The target is an acetyltransferase from Lactobacillales.

Target sequence: MFLIKKLENPTQEEINCILDIWLNSNIEAHSFIPKDYWLNNYDDVKSALPKAELLVSYDLETITGFLGLIDGYIAGIFVKSKYRSLGIGSKLLDTAREHNNKLVLNVYSKNLKAIEFYSNNGFKKVKESIDLETNEPEYQFIWTKK

Starting binder sequence: MYEIYRRMTPSELLAVLDRVEAALFERLGPDAPRMTADDADDEVDRRLFALRSFLKYELFRRLGKPPI

Structure prediction before any mutation:
């Protein structure tokens, strides 16, 4: 059974584990972007992760996924490859919804699986733009609590 | 004016964010990381909280991308 917790004061080992999930998930999901983009940002993401609210999924003591949250902005939902399709992403999202009346994220338009996931979870597309960092089209999605 | 921060690298944004957080800690003490602009009684503190929020958003919109 997967347990979701807010991770406060992460250890260096916890940060490294989360960072590996971030790296591998982005490389796997975003093949239309050169792998070096993610590798070149690795150190900056490592330094930035403690600045976000981190909701973390555990199988016993093993980290299986996480959600990064900044004032209702979802920086992403990341699930270890081995643990995908087990409902972890939806559980992380439900936890974020407990204390937020509105959630916002950006997703590359070419990531069809992520778009389907958010649409199935009550998010609506509200904006289209270009990510200036990668020059890839992206959509902004919003969820609002009823 | 937030336009100057939009031109910064992630490393530069992190450095500014650290300075803002340090200033809030010095002014408000160890509870500052859990406080927001809504908690501010002082205009300087309100501006620092707003800048902290903007810097975090700008940083993570560039570095975080939801793969699902």

All structures and binding outcomes here are computed predictions, not experimental measurements.

## Candidate 1: P66→G

The P66→G variant's affinity is estimated to be higher than that of the starting design. In the binder's C-terminal loop, proline lies against target G76, N106 and Y118. Glycine gives up those contacts and makes a backbone hydrogen bond with target A75. Its flexibility and free amide NH, which proline lacks, probably help the loop pair with this strand. The variant becomes the parent.

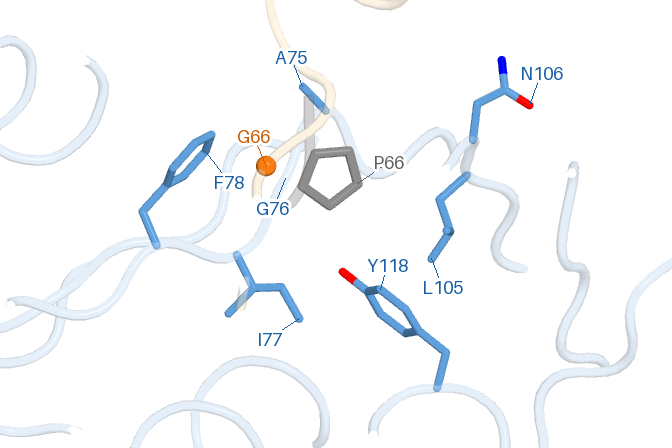
P66→G near target A75, G76, N106 and Y118, with the old side chain gray, the new one orange and target residues blue. The close-ups each come from a single predicted structure, whose polar contacts are dashed; the discussion ignores those that don't recur across predictions.

## Candidate 2: S53→H

For S53→H, the predicted effect on binding is neutral. Serine, on binder helix 3, hydrogen bonds to target D71. Histidine keeps that bond and also rests against the aspartate, but the added contact appears to be worth little. The parent is unchanged.

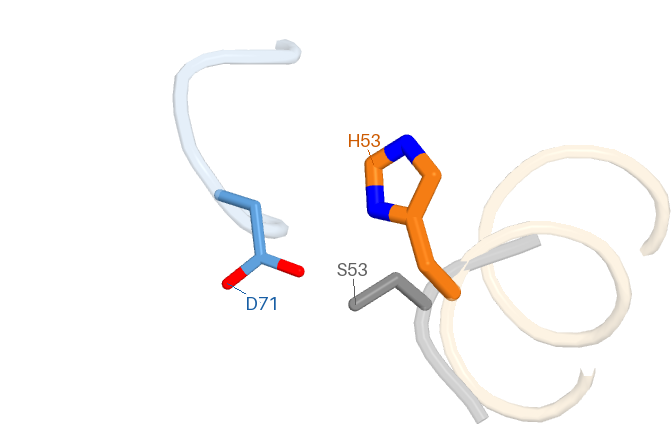
S53→H beside target D71.

## Candidate 3: K65→R/P67→A

The K65→R/P67→A variant's predicted affinity increases. In the binder's loop, arginine preserves lysine's salt bridges to target D131 and E138 and its contacts with W38 and Y108, while adding a hydrogen bond to Y108. Its broad, positive guanidinium group suits such acidic and aromatic surroundings.

Alanine loses proline's contact with target A29 but stays against S25, N26 and F78, and its backbone now hydrogen bonds to N26 and N111. Binder G64 also gains backbone bonds to target W22 and N26. Either mutation could account for the gain, and both pass into the parent.

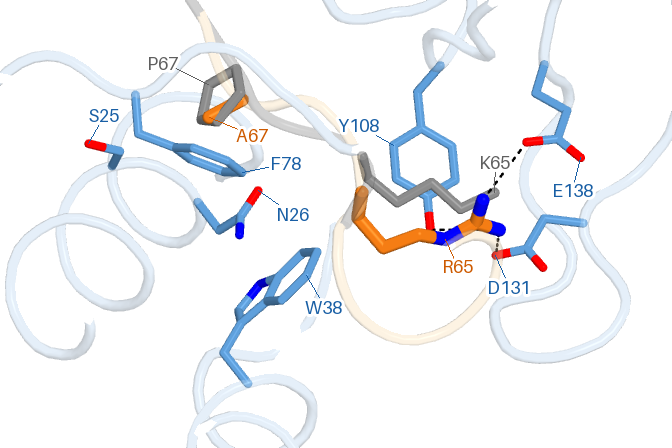
K65→R/P67→A among target S25, N26, W38, F78, Y108, D131 and E138.

## Candidate 4: P10→I/S53→H

When P10→I/S53→H is introduced into the parent, predicted binding is greatly weakened. On binder helix 2, isoleucine keeps proline's contact with target D44 and reaches N41, while neighboring S11 trades its side-chain hydrogen bond to D44 for a backbone one. H53 bonds to target D71, which serine only grazes in this parent. Since S53→H was neutral earlier, P10→I is the likelier cause. Neither is kept.

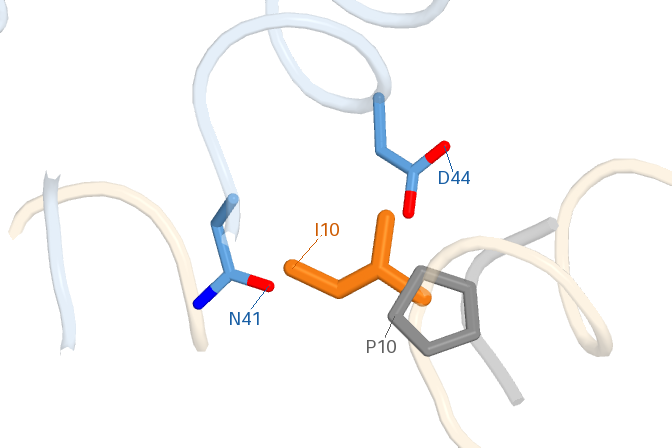
P10→I beside target N41 and D44.

## Candidate 5: F60→G

The F60→G variant's affinity is estimated to be far lower than the parent's. From binder helix 3, phenylalanine fills a largely nonpolar patch formed by target A48, L49, K51, A52, I70 and A75. Glycine hardly reaches the surface, and it also tends to destabilize helices. A new salt bridge from binder K56 to target D71 apparently cannot compensate, and the parent stands.

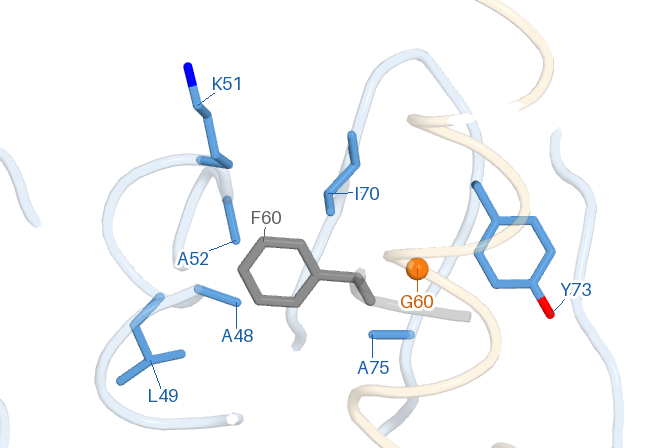
F60→G with target A48, L49, K51, A52, I70, Y73 and A75.

## Candidate 6: L17→I/L63→Y

The predicted effect of L17→I/L63→Y on binding is strongly unfavorable. On binder helix 2, I17 touches target K51 just as leucine does. On helix 3, L63 nestles against target N41, D44 and V45; tyrosine leaves D44 and leans on W22. Binder S11 and L14 also lose D44, suggesting that the larger ring displaces helix 2, although the two mutations cannot be separated. Both are dropped.

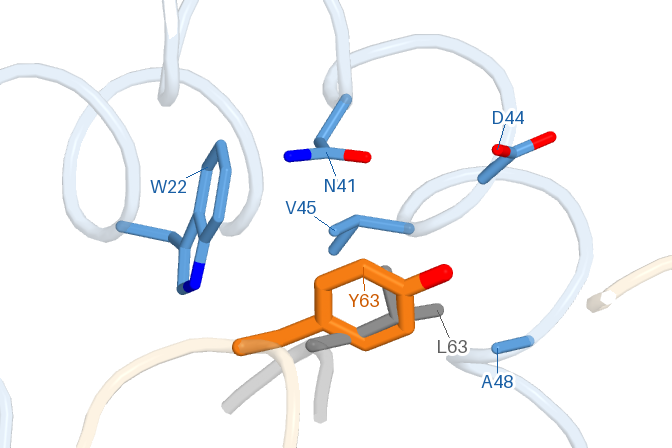
L63→Y with target W22, N41, D44, V45 and A48.

## Candidate 7: S53→A/I68→L

The S53→A/I68→L variant's modelled affinity decreases. Alanine, like serine, only brushes target D71. At the binder's C-terminus, leucine keeps the backbone pairing and contact with target I77 but loses isoleucine's contacts with A114, F117 and Y118. The shape of this hydrophobic side chain probably matters, though S53→A may contribute. The parent is retained.

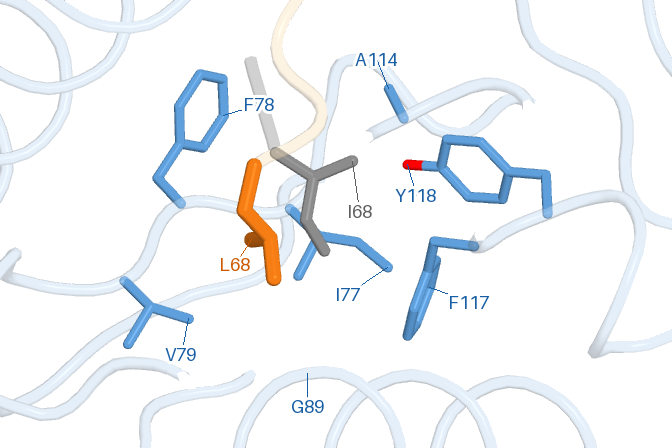
I68→L with target I77, A114, F117 and Y118.

## Candidate 8: P10→I

With P10→I alone introduced into the parent, predicted binding is greatly weakened, so this mutation is enough to explain candidate 4. Isoleucine again adds target N41 to the D44 contact. Binder S11 loses its side-chain bond to D44, K56 its bond to the target K51 backbone, and F60 its contact with A48. These changes suggest a shift in how both helices sit. Proline stays.

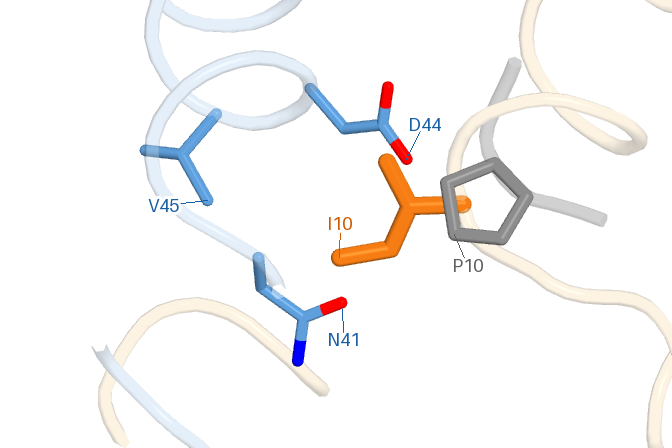
P10→I near target N41, D44 and V45.

## Candidate 9: K56→Q

The K56→Q variant's affinity is estimated to be lower than the parent's. Lysine, on binder helix 3, runs alongside target K51 and hydrogen bonds to its backbone. The shorter, neutral glutamine touches target I70 instead. Lysine's reach and charged tip probably suit the backbone carbonyl better, and the mutation is not kept.

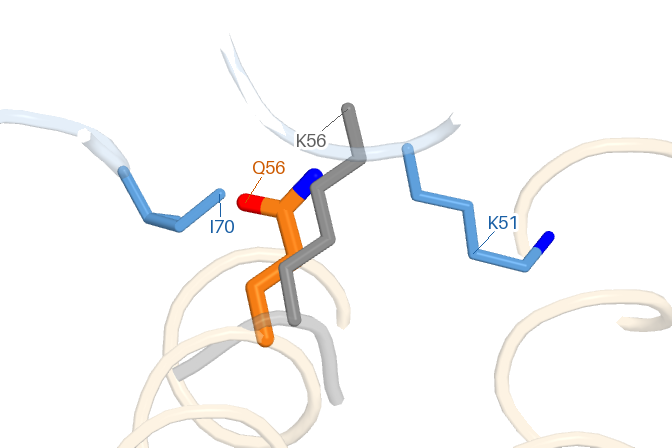
K56→Q near target K51 and I70.

## Candidate 10: L14→H

For L14→H, the predicted effect on binding is strongly unfavorable. Leucine projects from binder helix 2 onto target D44, S47, A48 and K51. A polar ring may be a poor substitute against A48 and the nonpolar stem of K51, but the variant's placement is too uncertain to read new contacts from it. Leucine stays.

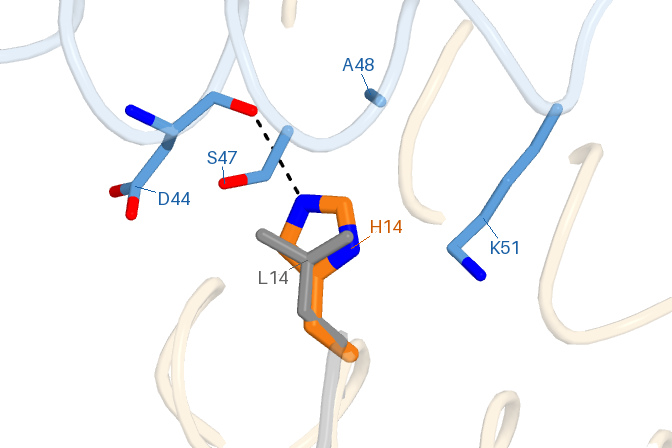
L14→H with target D44, S47, A48 and K51.

## Candidate 11: L63→I/G64→Q

The L63→I/G64→Q variant's predicted affinity decreases sharply. At the end of binder helix 3, isoleucine keeps target V45 but loses N41 and D44. Glutamine presses against target W22, A75 and F78, replacing glycine's backbone bonds to W22 and N26. Binder R65 and G66 lose backbone pairing with target A75 and I77, respectively. Crowding at 64 may push the loop away, though either mutation could be responsible. Both are discarded.

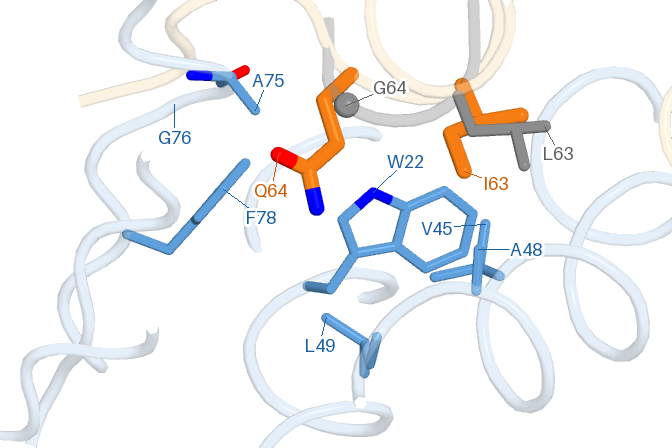
L63→I/G64→Q with target W22, V45, A75 and F78.

## Candidate 12: F60→I

When F60→I is introduced into the parent, modelled binding is greatly weakened. Isoleucine contacts target L69, I70, Y73 and A75 on the strand side of the patch, but lets go of A48, L49, K51 and A52 on the helix side. Together with F60→G, this suggests that the site needs a side chain large enough to span both. Phenylalanine stays.

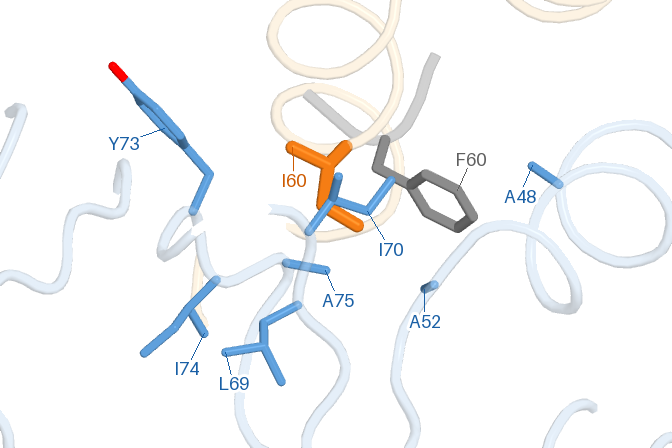
F60→I with target A48, A52, L69, I70, Y73 and A75.

## Candidate 13: E21→A/L63→R

The E21→A/L63→R variant's affinity is estimated to be far lower than the parent's. Alanine removes the carboxylate on binder helix 2 that forms a salt bridge with target K51, and arginine puts a long, charged group where leucine meets target V45. Either could be costly, but the complex is not modelled reliably enough to say which contacts survive. Neither is kept.

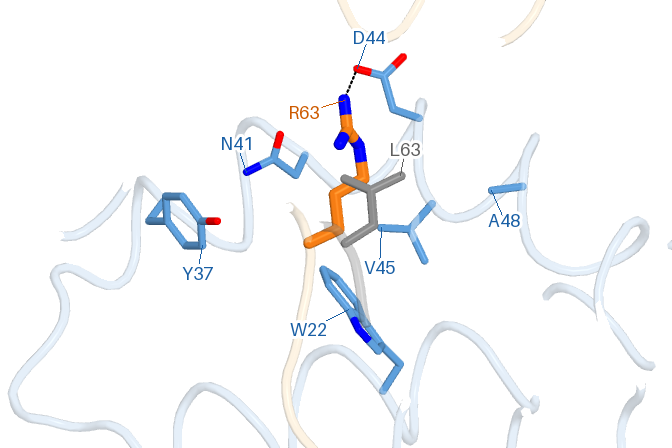
L63→R with target W22, Y37, N41, D44, V45 and A48.

## Candidate 14: E21→D/I68→N

The predicted effect of E21→D/I68→N on binding is strongly unfavorable. Aspartate preserves the salt bridge to target K51. Asparagine keeps the backbone pairing with target I77 but abandons A114, F117 and Y118, hydrogen bonding instead to S25 and the V79 backbone. As in candidate 7, lost hydrophobic contact at 68 is a plausible cause, though it is not isolated. The parent stands.

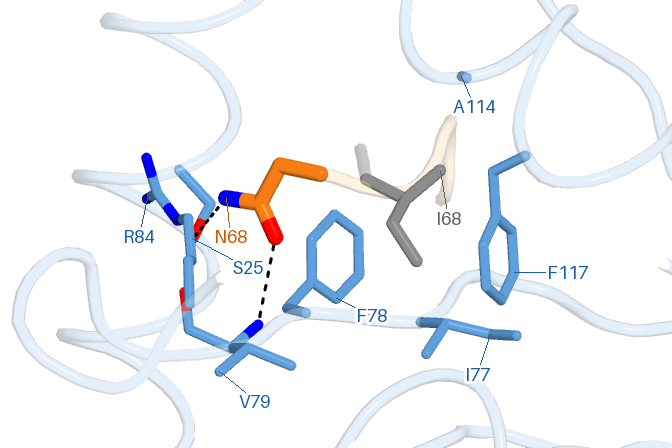
I68→N with target S25, I77, V79, R84, A114 and F117.

## Candidate 15: F60→G/A67→P

The F60→G/A67→P variant's predicted affinity decreases sharply. Glycine again vacates the nonpolar patch. Proline, restored to the binder's loop, touches target H30 as well as S25, N26 and F78, but loses alanine's backbone bonds to N26 and N111. F60→G alone already causes a large drop, so little can be concluded about position 67. Both are dropped.

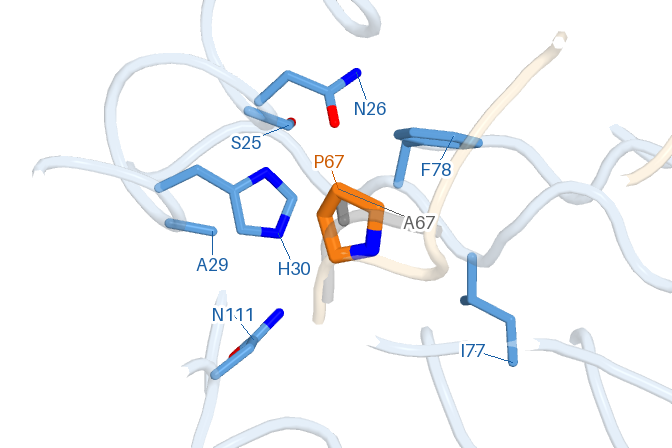
A67→P with target S25, N26, H30, F78 and N111.

## Candidate 16: L63→A

With L63→A introduced into the parent, predicted binding is greatly weakened. Alanine keeps the backbone hydrogen bond to target W22 but is too short to reach N41, D44 or V45. Binder S11 and L14 also lose hold of target D44. This single mutation shows that the leucine side chain matters, probably by filling space against the target helix. Leucine stays.

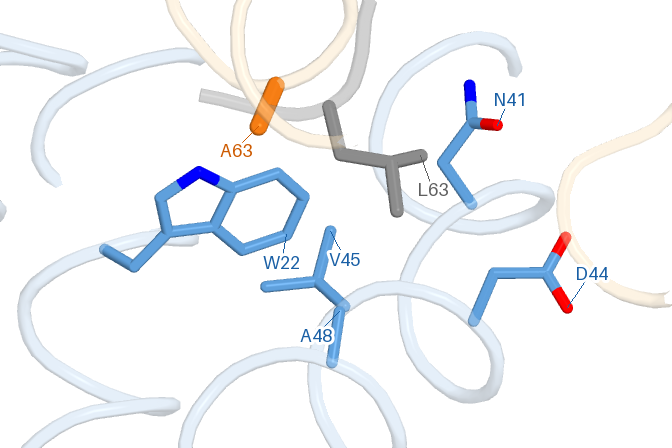
L63→A with target W22, N41, D44, V45 and A48.

## Candidate 17: P10→S

The P10→S variant's affinity is estimated to be far lower than the parent's. Serine still touches target D44, and the small losses elsewhere do not explain so large a drop. Since both a small polar residue and a larger nonpolar one fare poorly, proline's rigid backbone may be what matters at the start of binder helix 2. The parent is retained.

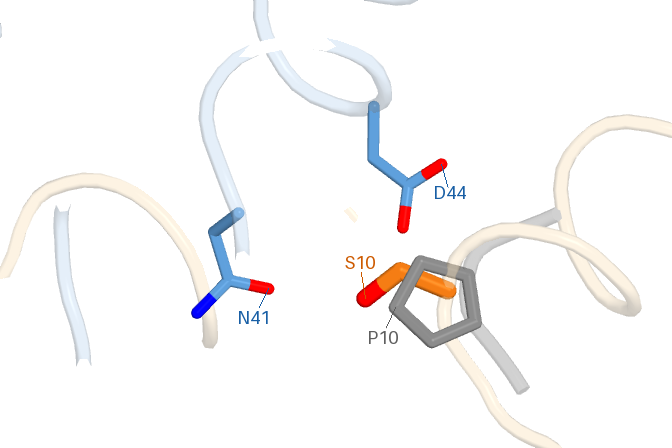
P10→S beside target N41 and D44.

## Candidate 18: L59→M/R65→E

For L59→M/R65→E, the predicted effect on binding is strongly unfavorable. On binder helix 3, methionine keeps leucine's contact with target A48 and adds K51. Glutamate loses arginine's salt bridges and places a negative charge near target D131 and E138; the W38 contact and the backbone pairing with A75 also disappear. Repulsion is the likelier explanation, although L59→M is not tested alone. Neither is kept.

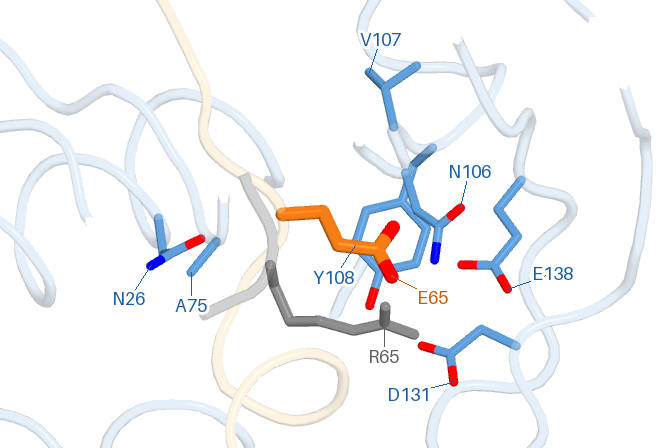
R65→E with target A75, N106, Y108, D131 and E138.

## Final design

The best design overall is candidate 3, carrying K65→R/P66→G/P67→A. It is predicted to bind far better than the starting design, and its interface is modelled with confidence.

Final binder sequence: MYEIYRRMTPSELLAVLDRVEAALFERLGPDAPRMTADDADDEVDRRLFALRSFLKYELFRRLGRGAI

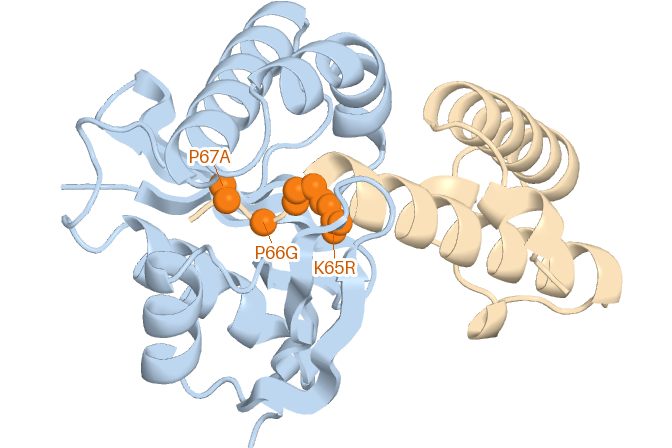
The final complex, with the target pale blue, the binder pale orange and side chains that differ from the start as orange spheres.

## What the predictions favor

Against the target helix carrying D44 to K51, the predictions favor closely fitting nonpolar side chains. Binder F60 spans the patch between target A48 and I70, L63 sits against V45, and L14 covers A48. Shrinking F60 or L63, or making L14 polar, is costly. Proline is preferred at binder position 10, and lysine at 56 for its bond to the target K51 backbone. Binder D18 and E21 supply negative charge opposite K51, though their individual worth is not established.

In the binder's loop, the predictions favor a positive residue at 65 facing target D131 and E138, and glycine at 66 to pair with the strand at A75 and I77. The preferred loop also has G64 and A67 making backbone hydrogen bonds, and I68 against target A114, F117 and Y118. Apart from G66, these loop preferences rest on combined mutations and are less certain.

The changes to avoid are lost nonpolar packing, a negative charge at 65 and, probably, added bulk at 64. Extra contact with target D71 through binder position 53 brings no predicted gain.